# Replacing residues in an antibody Fv against a cytochrome c oxidase subunit

The target, a cytochrome c oxidase subunit from Pentapetalae: MAEIELKTAPADFRFPTTNQTRHCFTRYIEFHRCLAAKGEESVDCAKFAKYYRSLCPGEWVERWNEQRENGSFPGPL

The starting Fv: VH: QVQLQQSGAELVKPGASVKISCKASGVNFTDYVYNWVKQRPGKGLEWIGQIFPKEDVINYNGKFKGKATLTADKSSSTAYMQLSSLSSEDSAVYFCARNNPDLGPGNMAYWGQGTSVTVSS VL: DIQMTQTTSSLSASLGDRVTISCRASQDLKNYVNWYQQKPDGTVKLLIYYASKLASGVPSRFSGSGSGTDYSLTISNLEQEDIATYFCQQTFSATITFGGGTKLEIK

Predicted structure:
């Protein structure tokens, strides 16, 4: 059963308003935790990237990438 | 080879509903995102929404909320779209399309053949 | 919603020509743009993803370019099989949108 919610990303991704937002944020975190554990050049983490690439809009990924670079990413990394 | 086989053409009356199927073959059905796209004669393409069966995620274009309902049957490897309260504006060809996870978000790497829906006035 | 504009709705060219089809977005897309080909029989095929990357099995005479708000699809050495309508698509936003299409015809 699909949940009917707003599609726009929330201002604070720690409190998602849609299933897409929750899935994307969680899967993005999983990928980057894998890289932290195995190294940025690890090919073992590429499979986790496929999970967030399937659903996550470019806007969200670009925002999260910038936030990680700036030290402002809101999730548990 | 990925194949998406859609159900046949529909001729329906205003106010009725129709359910279009999209059967995927040669692949692990739940691992992919299935998109639905509308094309009216002489018009461009409109994205209706998408379903990711593995994670039970469904996203709609706001224009189609209340009009379209996306579902999937994992046992038959089939995605469905139901259109409700049909009017002449709903007469179109409807496509299902599946992503390739390696090619970035929203890609529609594989397309069904399309299903023509005609709403008689 | 992000507006995708293909100002040229129809384009005529000769076999062997180099053809460029333009697509303009209402905001910076950071290269989250795909291109599709729809043949006259209605079949649709992905050509280009991420603005410039060629999809598997697509002839090398197709190429994509652009950045920001302006993107282009180029077909070099036009062939008869390239008669089709071409659509750009943005995937930067959660609401996916397409350009209006550019129909390519052979003179």
């Amino acid at each position: 059963m699909a949940e009917i919610e707003l599609k726009t990303a929330p201002a604070d991704f720690r409190f998602p308003t849609t299933n897409q937002t929750r899935h994307c944020f969680t899967r993005y975190i999983e990928f980057h935790r894998c890289l932290a554990a195995k190294g940025e050049e690890s090919v073992d983490c590429a499979k986790f990237a496929k999970y967030y690439r399937s659903l996550c809009p470019g806007e969200w990924v670009e925002r999260w990438n910038e936030q990680r670079e700036n030290g402002s990413f809101p999730g548990p990394l | 080879q990925v194949q998406l086989q859609q159900s046949g053409a529909e001729l329906v009356k205003p106010g009725a509903s129709v359910k279009i199927s999209c059967k995927a073959s040669g692949v692990n059905f739940t691992d992919y995102v299935y998109n639905w796209v509308k094309q009216r004669p002489g018009k461009g393409l409109e994205w209706i929404g998408q379903i990711f069966p593995k994670e039970d995620v469904i996203n709609y274009n706001g224009k189609f909320k209340g009009k379209a309902t996306l579902t999937a049957d994992k046992s038959s490897s089939t995605a469905y779209m139901q259109l409700s309260s049909l009017s002449s504006e709903d007469s179109a060809v409807y496509f299902c399309a599946r992503n390739n996870p390696d090619l970035g978000p929203g890609n529609m790497a594989y397309w069904g053949q399309g299903t023509s829906v005609t709403v008689s006035s | 919603d992000i507006q995708m504009t293909q100002t040229t709705s129809s384009l005529s060219a000769s076999l062997g020509d180099r053809v460029t089809i333009s697509c303009r977005a209402s905001q910076d897309l950071k290269n989250y743009v795909n291109w599709y080909q729809q043949k006259p029989d209605g079949t649709v095929k992905l050509l280009i993803y991420y603005a410039s990357k060629l999809a598997s099995g697509v002839p090398s005479r197709f190429s994509g370019s652009g950045s920001g708000t302006d993107y282009s699809l180029t077909i070099s050495n036009l062939e008869q099989e390239d008669i089709a309508t071409y659509f750009c698509q943005q995937t930067f936003s959660a609401t996916i949108t397409f350009g209006g299409g550019t129909k390519l015809e052979i003179k």

HC and LC mark the antibody's heavy and light chains, each numbered sequentially, and residues without a chain label belong to the target.

The site is mostly helical. CDR-H2 faces Asn19, Gln20, His23, Arg27 and Leu55, while CDR-H1 and CDR-H3 meet around Ser54. The light chain covers the loop residue Pro57 and the following helix at Gly58, Glu59 and Glu62.

All structures and outcomes here are computed predictions of the interface, with no experiment behind them. Each round is compared with the reference, meaning the best design so far.

## Round 1: HC Val57→Ile

HC Val57, in CDR-H2, nestles among Asn19, Gln20, His23 and Leu55. With isoleucine the design ranks about the same, and the reference stays. The longer side chain reaches the same partners, while HC Glu55 stops resting against His23. An extra methyl group seems tolerated but unneeded.

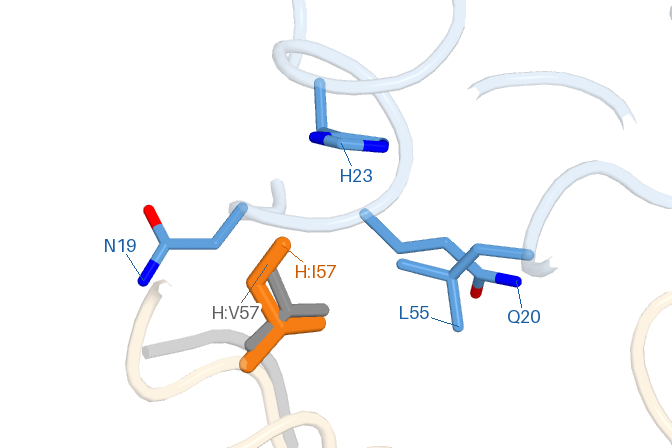
HC Val57→Ile beside Asn19, Gln20, His23 and Leu55, with the old side chain gray, the new one orange and target residues blue. In every panel, a dashed line is a polar contact in that particular model; the description keeps to bonds found in a majority of the models.

## Round 2: HC Asn99→Asp and LC Lys30→Arg

HC Asn99 in CDR-H3 hydrogen-bonds to Ser54, and LC Lys30 in CDR-L1 lies against Glu62. The pair leaves the ranking essentially unchanged and is dropped.

The aspartate keeps the Ser54 bond, and the arginine forms salt bridges with Glu62 and Glu66. HC Asp102 also pairs with Arg53 and HC Gly106 gains a backbone bond to Ser54, though HC Val33 loses touch with that serine. The added polar contacts may only repay the cost of shedding water.

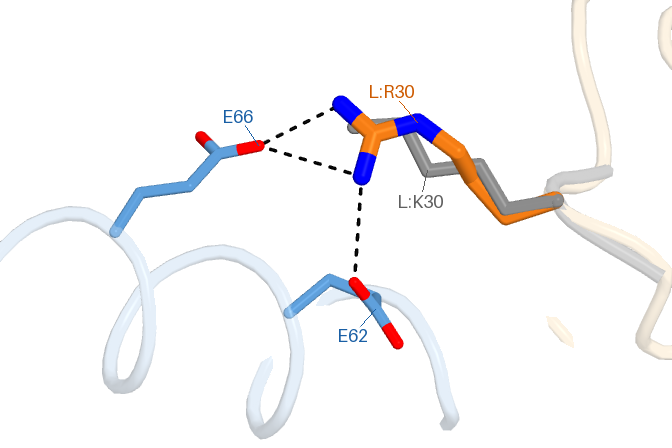
LC Lys30→Arg with Glu62 and Glu66.

## Round 3: LC Thr95→Trp

LC Thr95, in CDR-L3, has no lasting contact with the target. The modelled interface holds level, so threonine stays. Tryptophan finds no stable partner either, which probably explains why so much added bulk matters so little.

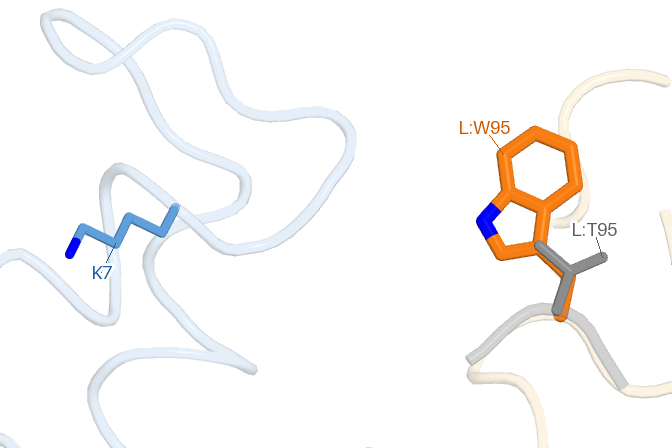
LC Thr95→Trp with target Lys7.

## Round 4: HC Val33→Trp and HC Phe52→His

HC Val33 in CDR-H1 sits against Ser54 and Leu55, and HC Phe52 in CDR-H2 also leans on Leu55. This design ranks far worse and is discarded.

The binding pose moves. Tryptophan touches Leu55 and bonds to the Ser54 backbone, but histidine only grazes Leu55. HC Glu55 picks up a contact with that leucine as HC Val57 loses one, and the HC Asn99 bond to Ser54 breaks. Crowding and poorer hydrophobic cover are both plausible, and the two replacements cannot be separated here.

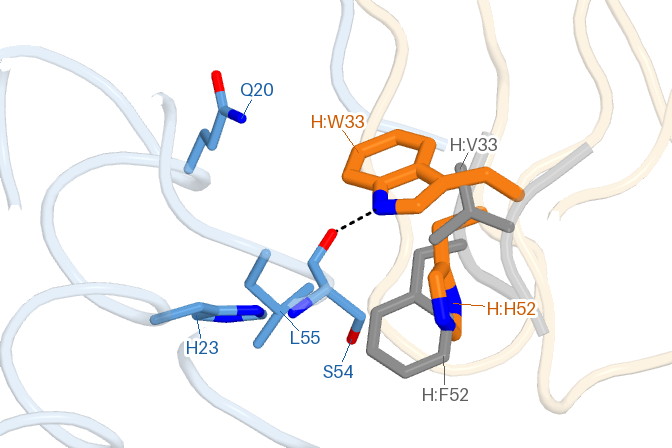
HC Val33→Trp and HC Phe52→His with Gln20, His23, Ser54 and Leu55.

## Round 5: LC Ser93→Tyr

LC Ser93, in CDR-L3, just brushes Pro57. Tyrosine ranks on a par with the reference and is not kept. Its ring lies against Glu59, while LC Phe92 gains a contact with Glu62 and LC Lys30 loses one. The changes look like an even trade.

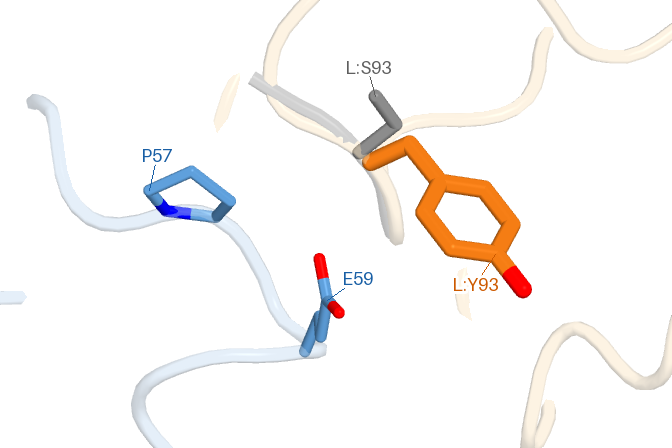
LC Ser93→Tyr with Pro57 and Glu59.

## Round 6: HC Val33→Phe

HC Val33, the neighbor of Ser54 and Leu55, is now replaced alone. The modelled interface deteriorates, and valine remains.

Phenylalanine keeps only Leu55. HC Val57 again parts from Leu55, HC Asn99 loses its Ser54 bond, and HC Pro101 leaves Lys50. A new backbone hydrogen bond between HC Asp56 and Asn19 does not compensate. As in round 4, a large ring here appears to push neighboring loops off their partners.

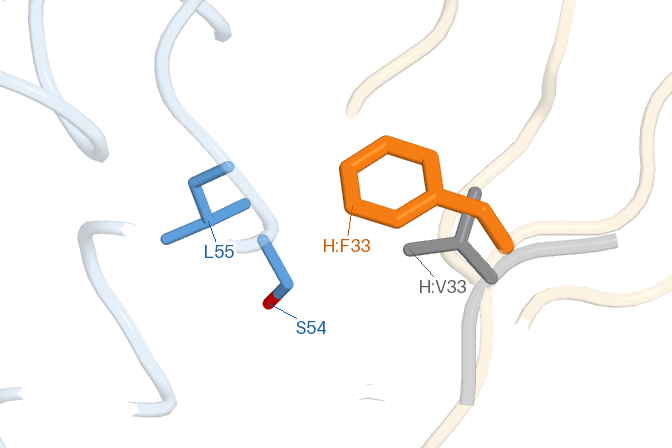
HC Val33→Phe with Ser54 and Leu55.

## Round 7: HC Asn28→Thr and LC Phe92→Tyr

HC Asn28 in CDR-H1 has no consistent target partner. LC Phe92 in CDR-L3 lies along Gly58 and Glu59, bonding to both backbone to backbone. The ranking hardly moves, and neither replacement is kept. Threonine stays unengaged and tyrosine reproduces the old contacts, so its hydroxyl apparently adds little.

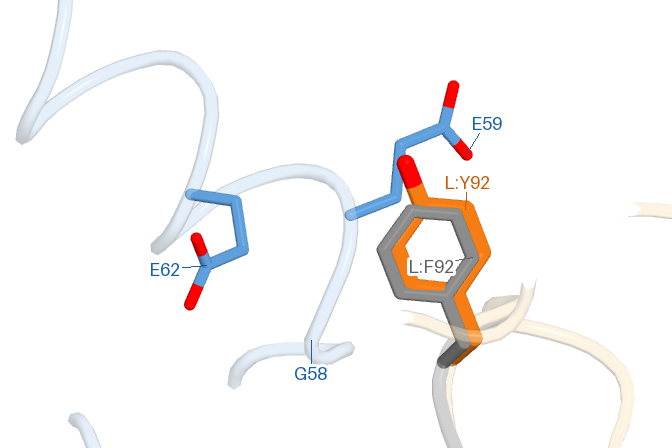
LC Phe92→Tyr with Gly58, Glu59 and Glu62.

## Round 8: HC Ile58→Tyr

HC Ile58 belongs to CDR-H2 but makes no sustained target contact. The result is a near tie, leaving the reference in place. Both the tyrosine and HC Asp56 gain backbone hydrogen bonds with Asn19. The contacts do not explain why these bring no benefit.

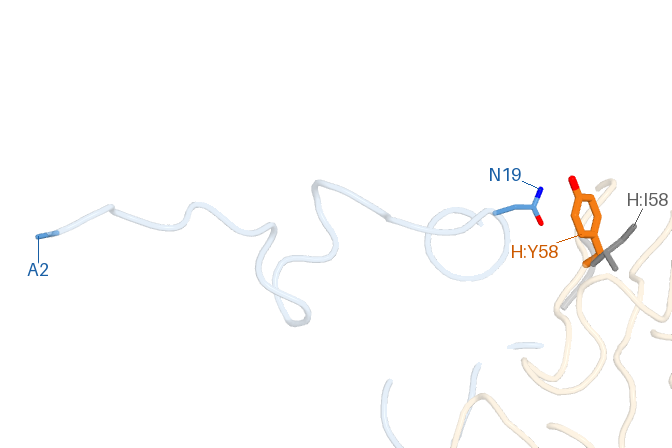
HC Ile58→Tyr with target Ala2 and Asn19.

## Round 9: LC Thr91→Val

LC Thr91, in CDR-L3, shares a main-chain hydrogen bond with Gly58. Valine ranks much the same and is set aside. The bond survives, and HC Pro105 gains a contact with Cys56. Valine has nearly the shape of threonine, so the hydroxyl seems dispensable here.

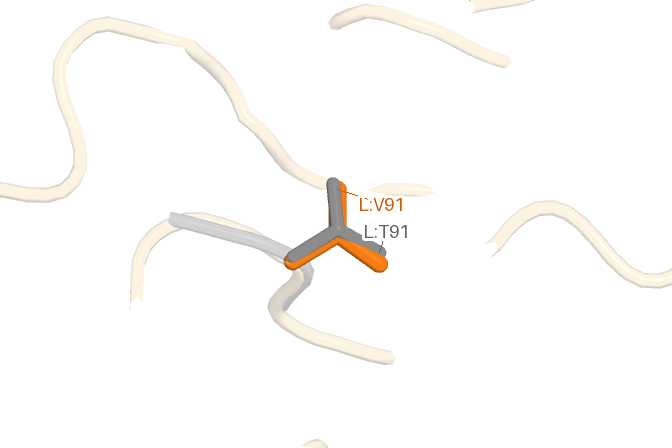
LC Thr91→Val, with no target residue near enough to be drawn.

## Round 10: HC Val33→Thr

Here the valine against Ser54 and Leu55 exchanges a methyl group for a hydroxyl. The design ranks better and becomes the reference.

HC Thr33 hydrogen-bonds to the Ser54 backbone in place of valine's packing, and HC Pro105 gains a contact with Gly58. Tryptophan also bonds to that backbone in round 4, so the likely advantage is making the bond with a side chain small enough to leave its neighbors seated.

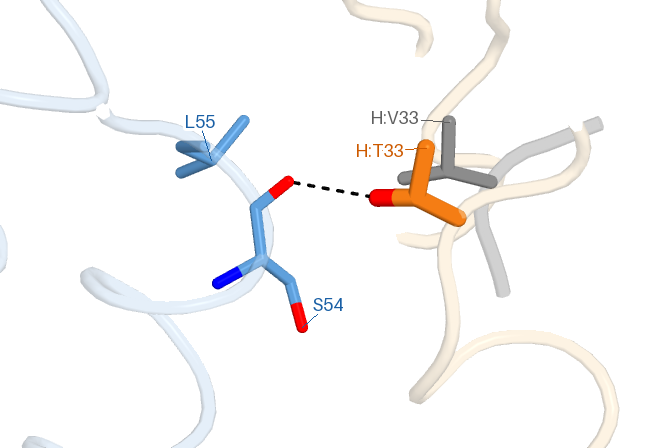
HC Val33→Thr with Ser54 and Leu55.

## Round 11: LC Ala94→Ser

LC Ala94, in CDR-L3, rests on Pro57. The modelled interface neither improves nor deteriorates appreciably, and alanine stays. Serine keeps the proline contact but gains no hydrogen bond to the target, suggesting that an added hydroxyl needs a partner to be useful.

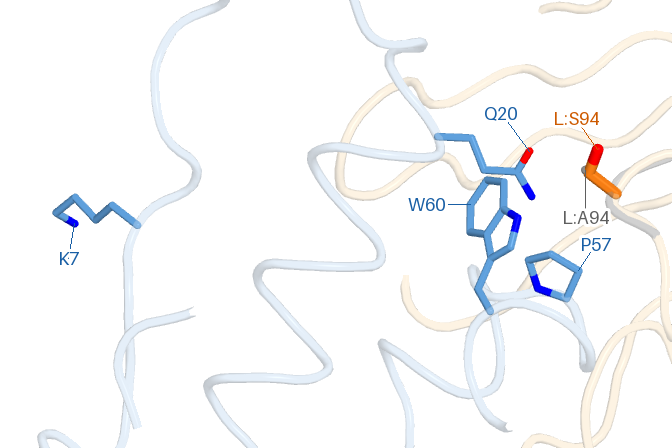
LC Ala94→Ser with Lys7, Gln20, Pro57 and Trp60.

## Round 12: HC Glu55→Asp and LC Lys30→Arg

HC Glu55 in CDR-H2 touches and hydrogen-bonds to His23 and forms a salt bridge with Arg27. LC Lys30 lies against Glu62. The modelled interface improves, and both replacements enter the reference.

Aspartate keeps the Arg27 bridge and the His23 contact, though not the hydrogen bond, while arginine pairs with Glu62. A shorter acid may cost less flexibility to hold in place, and arginine's broad charged group suits a carboxylate. The same arginine brings no net gain in round 2, but with a different companion, so neither replacement can claim the credit alone.

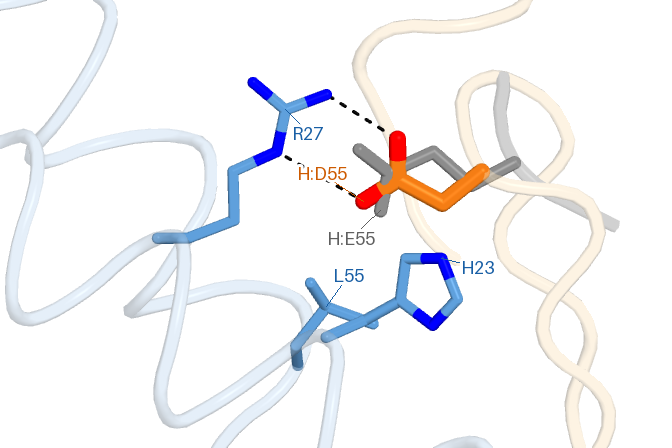
HC Glu55→Asp with His23, Arg27 and Leu55.

## Round 13: HC Pro105→Phe

HC Pro105, in CDR-H3, sits against target Pro57. Phenylalanine ranks about level and is not adopted. It spreads over Leu55, Cys56 and Pro57 and makes a main-chain bond with Arg53. However, HC Thr33 trades its Ser54 bond for simple contact, and HC Phe52 loses Tyr51 and Ser54. The gains and losses probably cancel.

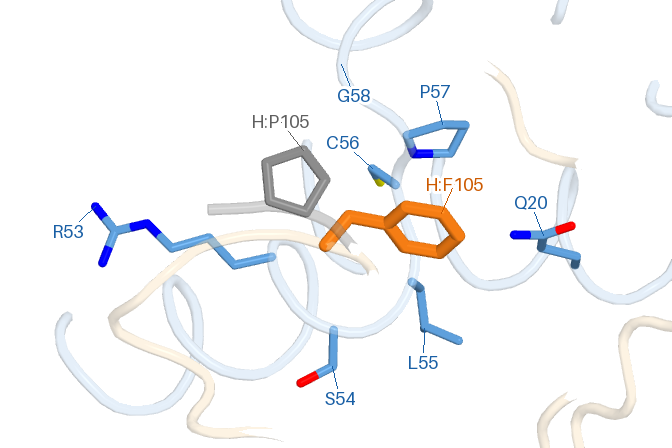
HC Pro105→Phe with Gln20 and the stretch from Arg53 to Gly58.

## Round 14: HC Asp55→Ser

HC Asp55 touches His23 and pairs with Arg27. With serine the design ranks worse, so aspartate is retained. The His23 contact persists but the salt bridge disappears. With no other contact changing, this is good evidence that the negative charge facing Arg27 matters.

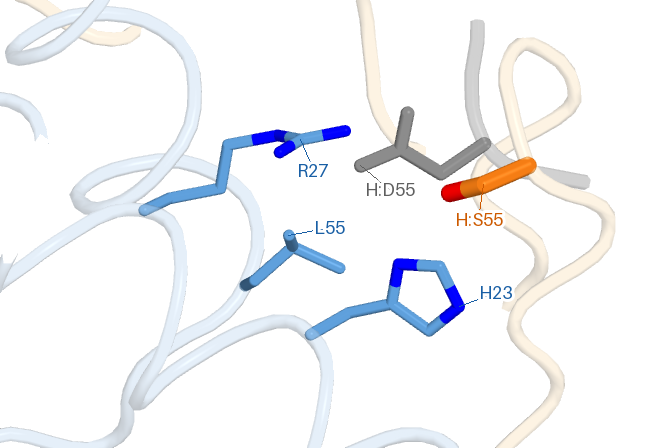
HC Asp55→Ser with His23, Arg27 and Leu55.

## Round 15: HC Asp55→Glu and HC Val57→Ser

HC Asp55 engages His23 and Arg27, while HC Val57 fits among Asn19, Gln20, His23 and Leu55. The modelled interface deteriorates sharply, and the reference stands.

Glutamate keeps the salt bridge and regains its His23 hydrogen bond, whereas serine touches only His23. Losing valine's nonpolar packing is the likelier main cause, although returning to glutamate may also undo some of the round 12 gain.

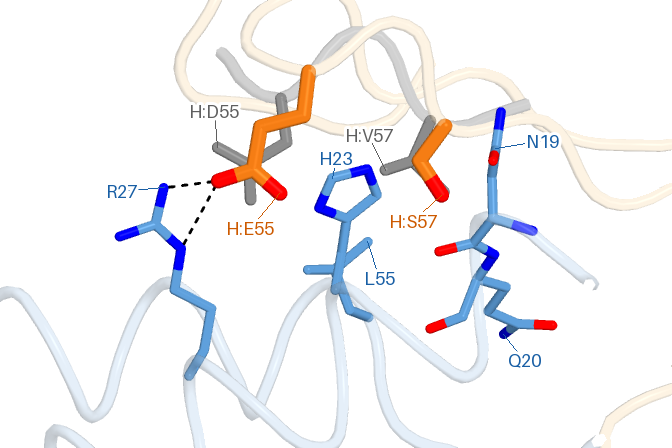
HC Asp55→Glu and HC Val57→Ser with Asn19, Gln20, His23, Arg27 and Leu55.

## Round 16: HC Tyr32→Trp and HC Lys54→Arg

HC Tyr32 in CDR-H1 skims Lys50 and Ser54, and HC Lys54 in CDR-H2 lies against Tyr51. There is no real change in rank, and the pair is dropped. Tryptophan has no persistent contact, while arginine adds a hydrogen bond to Tyr51. Either both effects are small or they offset each other.

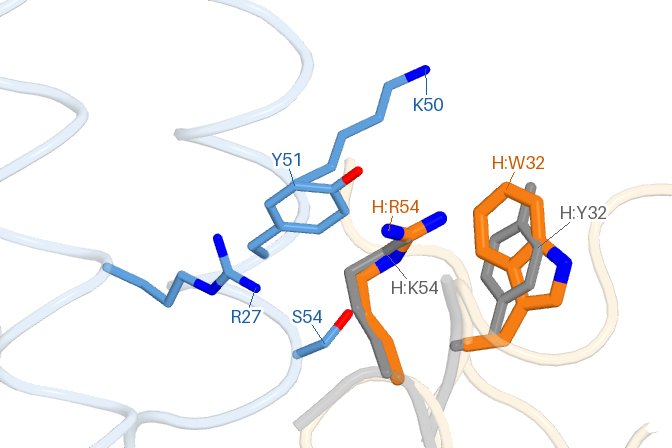
HC Tyr32→Trp and HC Lys54→Arg with Arg27, Lys50, Tyr51 and Ser54.

## Round 17: HC Pro105→Val

HC Pro105, whose partner is Pro57, now gives way to a small branched residue. Valine ranks better and is carried forward.

It contacts Arg53 and Cys56 as well as Pro57. HC Pro101 gains a backbone hydrogen bond with Arg53, and HC Thr33 settles against Ser54 while keeping its bond. Valine seems to widen the contact without the disturbance seen with phenylalanine, and removing proline's ring may let the loop adjust.

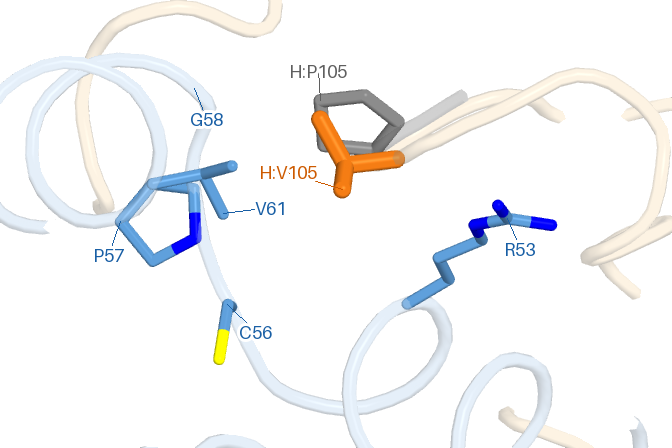
HC Pro105→Val with Arg53, Cys56, Pro57, Gly58 and Val61.

## Round 18: HC Asp31→Ser

HC Asp31, in CDR-H1, lies against Tyr51. The ranking is effectively unchanged, and aspartate stays. Serine makes only glancing contact with Tyr51 and Ser54, which suggests that neither the charge nor the packing here contributes much.

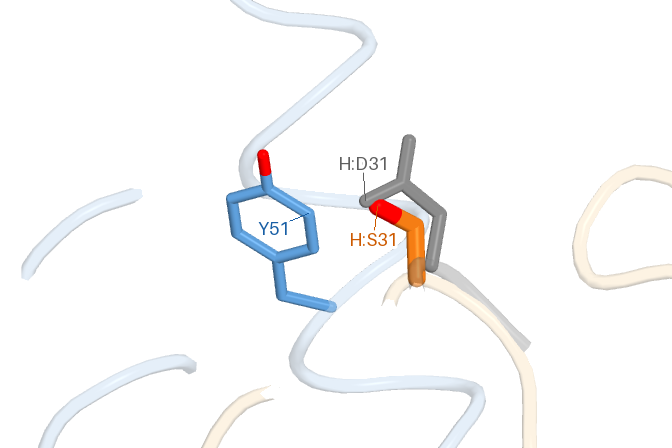
HC Asp31→Ser with Tyr51.

## The resulting design

The best design is the round 17 reference, carrying HC Val33→Thr, HC Glu55→Asp, HC Pro105→Val and LC Lys30→Arg. It ranks far better than the start, and its interface is predicted with confidence.

Its sequence: VH: QVQLQQSGAELVKPGASVKISCKASGVNFTDYTYNWVKQRPGKGLEWIGQIFPKDDVINYNGKFKGKATLTADKSSSTAYMQLSSLSSEDSAVYFCARNNPDLGVGNMAYWGQGTSVTVSS VL: DIQMTQTTSSLSASLGDRVTISCRASQDLRNYVNWYQQKPDGTVKLLIYYASKLASGVPSRFSGSGSGTDYSLTISNLEQEDIATYFCQQTFSATITFGGGTKLEIK

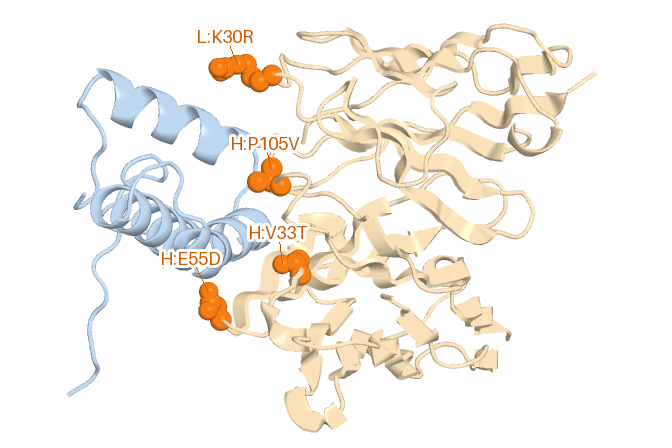
The whole final complex, with the target pale blue, the Fv pale orange and the side chains that differ from the start as orange spheres.

## What this target wants from a binder

Around the stretch from Arg53 to Pro57, the predictions favor compact, branched side chains. At HC position 33 that means threonine, which bonds to the Ser54 backbone, and at HC position 105 it means valine. HC position 57 does about equally well with valine or isoleucine, spanning Asn19, Gln20, His23 and Leu55. HC Phe52 adds hydrophobic cover over Tyr51 and Leu55, while HC Asn59 and HC Asn99 hydrogen-bond to Gln20 and Ser54 respectively.

On either side, the favored design matches the target's charges. An acid at HC position 55 facing Arg27 has the most direct support. LC Arg30 pairs with Glu62 and Glu66, although its individual value is unresolved. LC Tyr32 also bonds to Glu62, and LC positions 91 and 92 hold Gly58 and Glu59 through backbone bonds that survive conservative replacements.

The predictions argue against large aromatics at HC position 33, against removing the charge at HC position 55, and probably against a small polar residue at HC position 57. Extra contacts alone often leave the ranking unchanged, so judge each replacement also by whether its neighbors keep their hold on Ser54 and Leu55.